The target, a restriction modification system DNA specificity domain from Limosilactobacillus reuteri: MIYKYLGDIAEIKGGKRMPKGTRLQQEKNQHPYLRITDYDGKSFDRNSIRYVPDEVFEKISNYTVTEGDIFLSIVGTIGIATTIDKEYDNANLTENAVKIIPDESVNSKYILYFLQSMLGQRQMNELSVGSTQKKLPIKNIKKIKILLPNLEIQNKVVSNLQILDKKIALNNQINDNLDALLTNIFKKYMINDGFEKSNLTQIANYKNGLAMQKYRPNSNEESLPVLKIKELNQGNTDDSSDRCSANLDNSVIVNTGDIIFSWSGTLLVKNWTGDKAGLNQHLFKVTSNKYPAWFIYEWTKYHLLRFQAIAAGKATTMGHIKRSDLKSSLVYIPSQLFLAKMDSQLAPIYSQRLNLIKENQQLSKLKQTLLKKYF

The starting design, a 71-residue minibinder: MSKLEQLMKDVFGDKWEESLPSVKFLAKQYNVTLDEGVLLYALYKENGGPLNIKDVNIAREEAYEYYKEKQ

The two are predicted to dock like this:
């Protein structure tokens, strides 16, 4: 197998900005305009797409994409790569991205997987120029090196990687359905003002993480990545995550499946999907010695909209809640007999969600191993 | 006036210093530059809700465009 320059196996063409003095329109027509900001991490968001006015289109009509072209961002968040769907065939392309058109001997999805890989991302970062206004110029995109086997092998590589992505996506969909089912049963049976009234602090321990910049690893210590709001949103840590000492108290170390509550900035309640990490000070680890995990998870989630409203009421700072907001958060505690009955029904649903989280973690690790093998 | 302070004044106005702690918080929590954190906080205030990955991408592109226009 031989390394090829991307410029030798694909055409790379820029987009075009709107002509001076003209604007994109919200009213749909036949001329969608694709921007980096329309991409939500999975697809171009239909609701954010804008359109080139009919009277303007001729001035930029040569700067369109075709179904199957690879979109690549070259400024801002450099390295966002995705394929153009049939829906956006003939769409105009922003000047802040390029299209990549592989020649017929190249599977476009093979190129896409490479660009999304750690090796592809590293090359694009190294090939970007500028300090405050970083840009990835077309001439440098052409210099990206890729290991290019024959088309049959490319297709096999793509097939193997797509199977993993499809299984991960299916497991996420199943978990969304299981989470909805868990919450629906919880709301039906546990929201009962005939039960004993209590509050969140009586059913769970909400343990802050640490200001991890104060707990950096020494050169001789094991280290852990730090879990911040970014990592919670993306579902795992990465090479850009901060590092902390691995020798911290277990109460501020989190493992896959632990209940994490972001209480400042972006308020979220999630089961952690990533590897072992040190918990940042703006997150809670939620545990209980007395109540099942699904119980404290669902009660914390039940109050999330109220917490978001409290946080939104802050005028001059990032929105947050306080521990007094936890104390004021009403919960209902059933008899132990009723709780045991509900546990027999809800614990299996909750456990299955955690099992699929762990399976996706294994599938993701396998995908990364295959990406290292193939690229 | 530093480039960051000028950006903050352009985005938040004369009382921009009140926003600095929130800008620093977001920059650290999302691993973005302080300039990108300014635009991200502006989006938080404008949208009134939780930030997502799309908002980070918007902030990064807006920071790029801001400094391109100042050339």

The site is formed largely by target loops. Binder helices 2 and 3 surround the target's Met318, and helix 2 also lies against its Lys228, Ile229 and His282. Binder helix 4 crosses a largely polar stretch of the target that includes Thr37, Thr77, Asn96 and Gln133. All structures and binding effects here are computed predictions, and experiments might show otherwise.

## Round 1: Ser22Lys, Val56Leu, Tyr67Arg

Here Ser22Lys, Val56Leu and Tyr67Arg are examined together. Predicted binding is greatly diminished, and the starting design stays.

Binder Ser22 rests against target Met318 and hydrogen-bonds to its backbone, Val56 grazes target Thr77, and Tyr67 lies against target Gln133. The variant cannot be placed reliably, so its contacts are unknown. Lysine may be too long for the serine's niche, but no single mutation can be blamed.

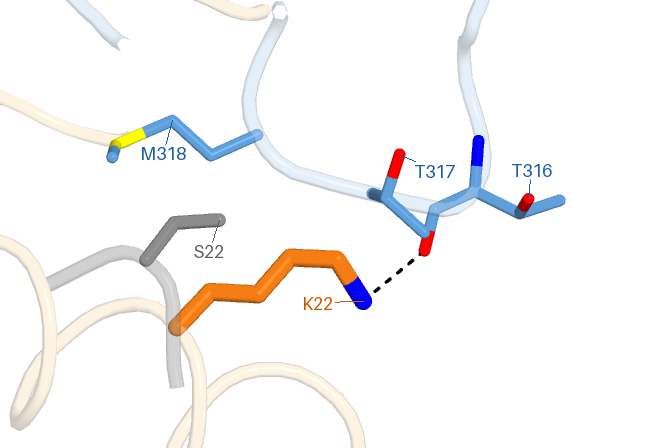
Ser22Lys, with the old side chain in gray, the new one in orange, and target Thr316, Thr317 and Met318 in blue. Only one of the repeated predictions is pictured each time, with dashes for its possible hydrogen bonds; a bond that most other predictions lack is treated as absent in the text.

## Round 2: Tyr44Ile, Asn57Gln, Tyr67Leu

The Tyr44Ile, Asn57Gln, Tyr67Leu variant is built from the starting design. It is predicted to be much the weaker binder and is set aside.

Binder Tyr44 touches target Met318 and hydrogen-bonds to the neighboring Gly319 backbone, while binder Asn57 bonds to target Thr77. No dependable structure of the new complex emerges. Removing the rings at 44 and 67 while lengthening the amide at 57 may disturb both halves of the interface.

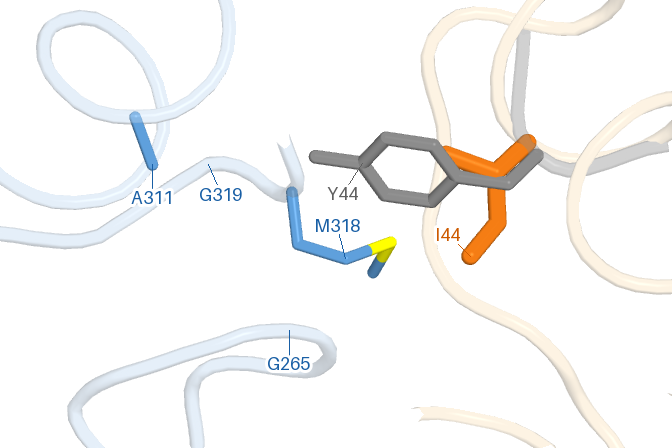
Tyr44Ile, overlaid on the earlier design's pose, near target Gly265, Met318 and Gly319.

## Round 3: Arg60Pro

If Arg60Pro is made, binding is expected to be far poorer, so arginine is retained.

Binder Arg60 lies across target Gly76 and Thr77, hydrogen-bonding to the latter. Proline has neither the reach nor a hydrogen-bond donor, and it probably distorts helix 4 too, although the variant's position on the target is unresolved.

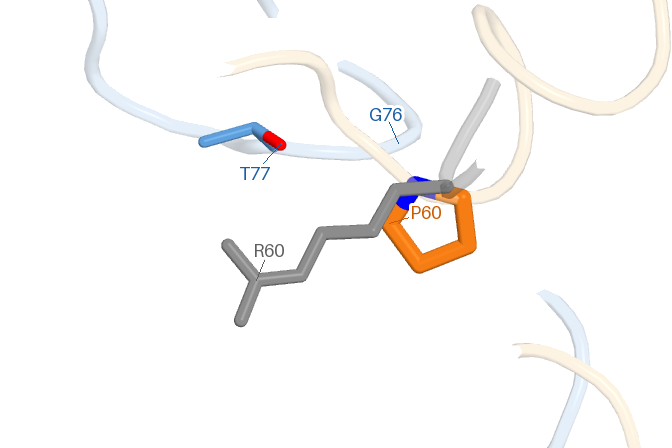
Arg60Pro, overlaid on the earlier design's pose, beside target Gly76 and Thr77.

## Round 4: Lys68Glu

Here Lys68Glu is examined. Predicted binding is essentially unaffected, and the mutation is not kept.

Binder Lys68 sits near the like charge of target Arg17. Reversing the charge looks attractive, but Glu68 forms no lasting contact with the target. This position near the binder's end may be too exposed for its charge to matter much.

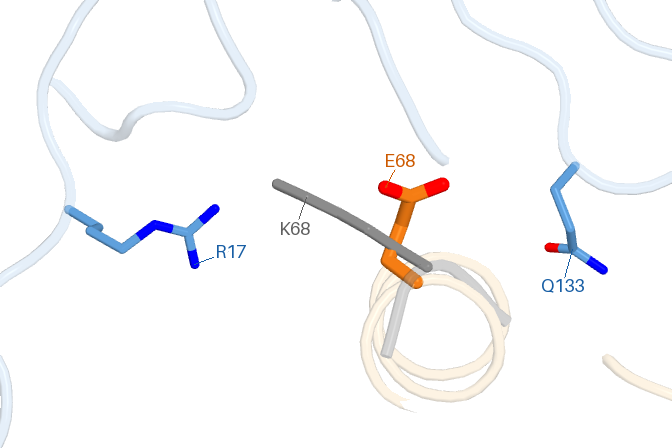
Lys68Glu with target Arg17 and Gln133.

## Round 5: Phe25Ile

The Phe25Ile variant is built from the starting design. It is computed to bind far more weakly and is dropped.

Binder Phe25 nestles among target Ile229, Ser264, His282 and Met318; with isoleucine, no trustworthy binding arrangement is found. Hydrophobicity alone therefore seems insufficient. A shorter, beta-branched side chain probably cannot span the pocket as the flat ring does.

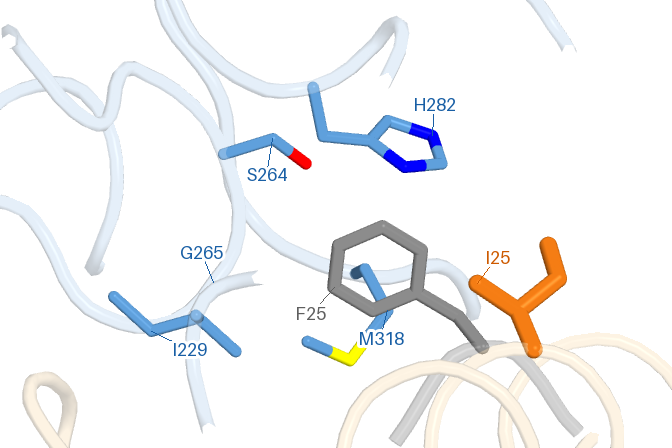
Phe25Ile among target Ile229, Ser264, His282 and Met318.

## Round 6: Lys28Asp

If Lys28Asp is made, binding is expected to be far better. This variant becomes the best design so far.

Binder Lys28 hydrogen-bonds to target Gln213 and, through its backbone, to target Lys228. Asp28 gives up the first bond, keeps the second and adds a salt bridge to Lys228. Placing a complementary charge beside that lysine apparently outweighs both the lost bond and the nearby negative charge of target Asp242.

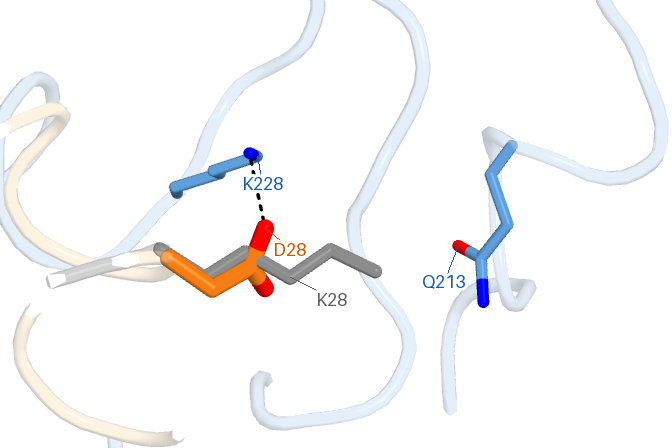
Lys28Asp with target Gln213 and Lys228.

## Round 7: Leu26Ile, Ala63Phe, Tyr64Arg

Here Leu26Ile, Ala63Phe and Tyr64Arg are examined in the Asp28 design. Modelled binding is sharply diminished, and none is carried forward.

Binder Leu26 touches target Met318, Tyr64 covers target Val75 and Gln133, and Ala63 has no regular partner. The variant's placement is too uncertain to give contacts. Arginine may suit the nonpolar valine poorly, but altered branching at 26 or added bulk at 63 could equally be responsible.

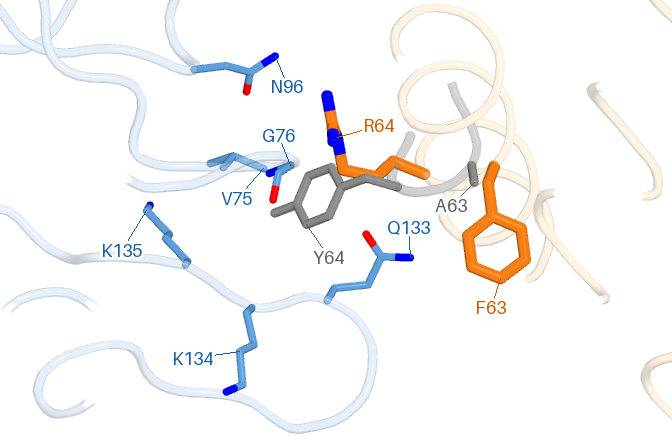
Tyr64Arg and Ala63Phe near target Val75, Gly76, Asn96 and Gln133.

## Round 8: Ile58Lys

The Ile58Lys variant is built from the best design so far. It is predicted to be the stronger binder and takes its place.

Binder Lys58 leans on target Thr37 as isoleucine did. Elsewhere, binder Pro50 now meets target Thr266, and binder Ile53 meets target Asp40. The unchanged local contact does not explain the gain, which may reflect a small resettling of the binder.

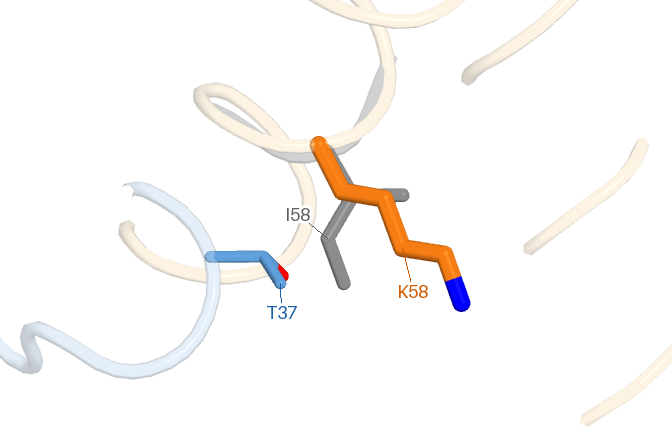
Ile58Lys beside target Thr37.

## Round 9: Gln29Leu, Tyr30Glu, Tyr64Glu

If Gln29Leu, Tyr30Glu and Tyr64Glu are made, binding is expected to be much poorer. The best design so far stands.

Binder Gln29 hydrogen-bonds to target Asn280 and the Ile229 backbone, which a leucine side chain cannot do. Binder Tyr30 lies against target Ile229 and Lys230 and bonds to Thr266. Glutamates at 30 and 64 would put charge where rings covered nonpolar surface. Any of these could contribute, but the variant yields no reliable complex to inspect.

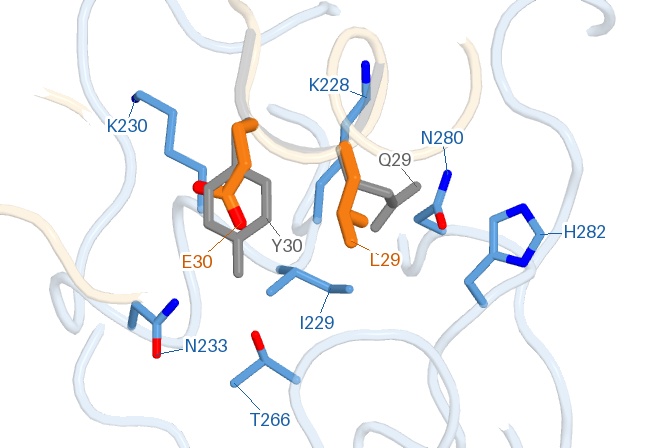
Gln29Leu and Tyr30Glu, overlaid on the earlier design's pose, with target Ile229, Lys230, Thr266 and Asn280.

## Round 10: Tyr44Phe, Lys58Leu, Glu61Asp

Here Tyr44Phe, Lys58Leu and Glu61Asp are examined. Predicted binding is greatly reduced, and the set is discarded.

Binder Phe44 still touches target Met318 but, lacking a hydroxyl, loses the bond to the Gly319 backbone. Leu58 keeps the contact with target Thr37. Asp61, a methylene shorter than glutamate, only brushes target Asn96 and no longer hydrogen-bonds to it. The lost bonds plausibly matter, as may removing the lysine favored in round 8.

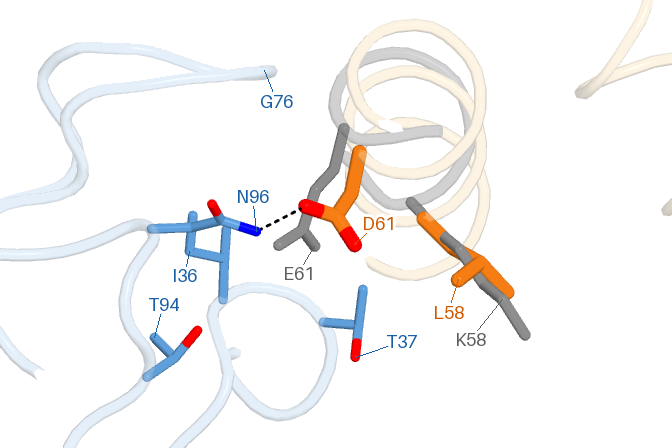
Glu61Asp and Lys58Leu near target Ile36, Thr37 and Asn96.

## Round 11: Asn31Tyr

The Asn31Tyr variant is built from the best design so far. Its predicted binding is about the same, so asparagine stays.

Asn31, in a binder loop, touches target Lys230 and hydrogen-bonds to Lys228 and Glu231. Tyrosine spreads over those target residues plus Ser241 and Asp242, exchanging the Lys228 bond for one to the Asp242 backbone. The broader contact may merely offset what is lost.

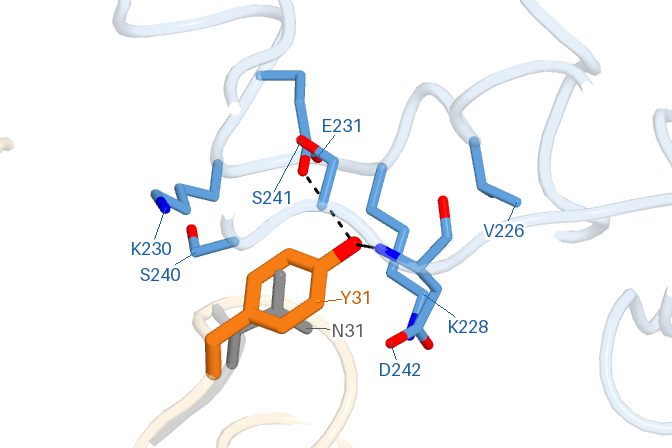
Asn31Tyr with target Lys228, Lys230, Glu231, Ser241 and Asp242.

## Round 12: Tyr30Trp, Pro50Tyr, Lys68Arg

If Tyr30Trp, Pro50Tyr and Lys68Arg are made, binding is expected to be better. All three are carried forward.

Binder Trp30 loses the hydrogen bond to target Thr266 but extends from Ile229 and Lys230 to Asn233. Binder Tyr50 keeps proline's contact with target Thr266 and adds Leu268, while Arg68 remains near the like charge of target Arg17. Binder Tyr44 and Glu61 pick up contacts with target Gly265 and Ile36, respectively, and binder Ile53 leaves target Asp40. Wider aromatic coverage is a reasonable explanation, though no mutation is tested alone.

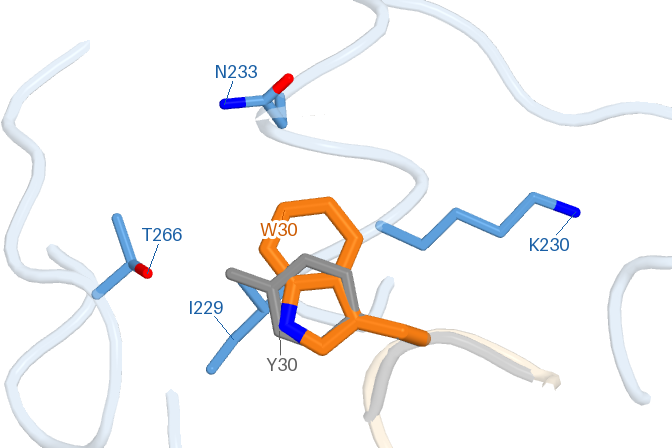
Tyr30Trp with target Ile229, Lys230, Asn233 and Thr266.

## Round 13: Leu51Pro

Here Leu51Pro is examined. Computed binding is diminished, and leucine is retained.

Both residues at this binder loop position make a backbone hydrogen bond to target Thr266. The changes lie elsewhere: binder Tyr44, Asn57 and Glu65 lose interactions with target Gly265, Thr77 and Asn96, respectively, while binder Tyr50 and Lys54 gain ones with target Leu267 and Thr37. Proline's constrained backbone may reshape the loop and shift the flanking helices.

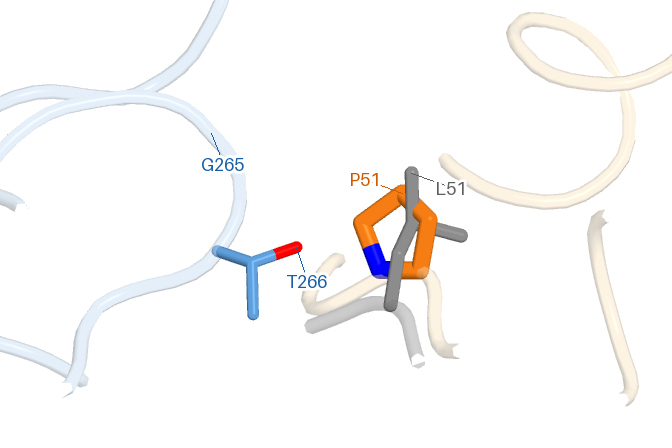
Leu51Pro beside target Gly265 and Thr266.

## Round 14: Asn52Thr

The Asn52Thr variant is built from the best design so far. It is predicted to be neither clearly stronger nor weaker and is not adopted.

Either side chain in this binder loop only skims target Asn233, so exchanging one small polar residue for another probably alters little.

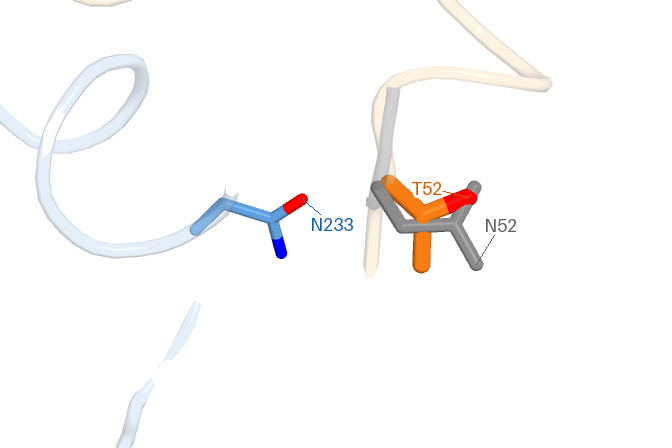
Asn52Thr near target Asn233.

## Round 15: Gln29Leu, Trp30Gln, Asn52His

If Gln29Leu, Trp30Gln and Asn52His are made, binding is expected to be far poorer, and the variant is rejected.

Binder Leu29 touches target Lys228 and His282 but loses glutamine's hydrogen bonds to Ile229, Lys230 and Asn280. Binder Gln30 scarcely reaches the surface that tryptophan covered, and His52 has no stable partner. Binder Phe25 also loses contact with target Ile229, Ser264 and Gly265, suggesting that helix 2 as a whole sits less snugly.

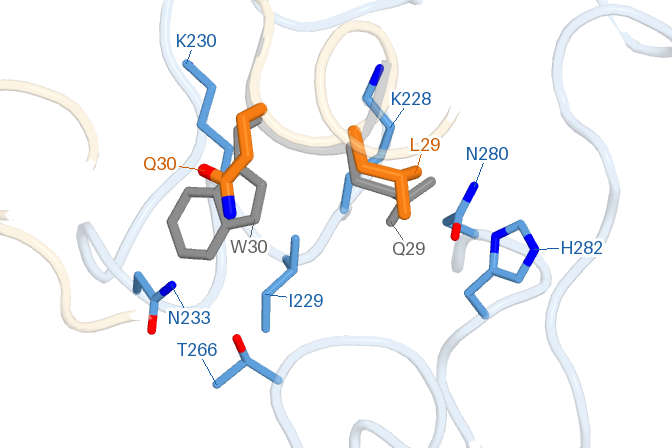
Gln29Leu and Trp30Gln with target Lys228, Ile229, Lys230, Asn233, Asn280 and His282.

## The resulting design

The best design overall comes from round 12. It carries Lys28Asp, Tyr30Trp, Pro50Tyr, Ile58Lys and Lys68Arg, and is predicted to bind far better than the start, through a confidently modelled interface.

Its sequence: MSKLEQLMKDVFGDKWEESLPSVKFLADQWNVTLDEGVLLYALYKENGGYLNIKDVNKAREEAYEYYREKQ

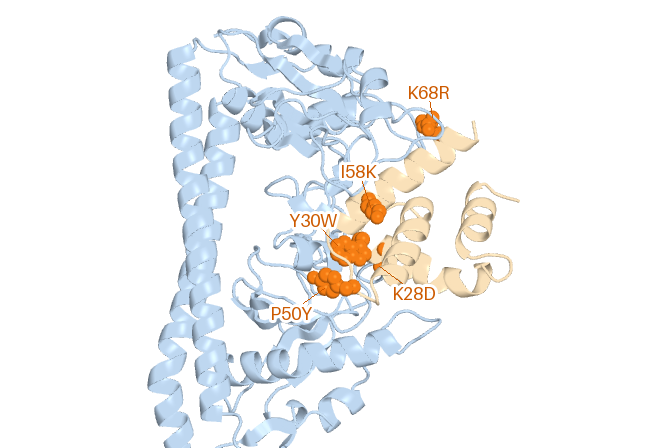
The final complex, with the target in pale blue, the binder in pale orange and the side chains that differ from the start as orange spheres.

Around target Ile229 and Met318, the predictions favor aromatic side chains supported by well-placed polar groups. The clearest evidence is for phenylalanine at binder position 25 and aspartate at 28, facing target Lys228. Grouped mutations also point to a small polar residue at 22, a hydrogen-bonding glutamine at 29, large rings at 30 and 50, and tyrosine with its hydroxyl at 44. Along binder helix 4, they favor lysine at 58 and arginine over proline at 60, with less direct support for glutamate's reach at 61 and tyrosines at 64 and 67.

Binder positions 31, 52 and 68 tolerate the single mutations tried, without predicted gain. The changes to avoid are proline at 51 or 60, isoleucine in place of the ring at 25, and combinations that strip interface rings or remove the groups that hydrogen-bond to the target.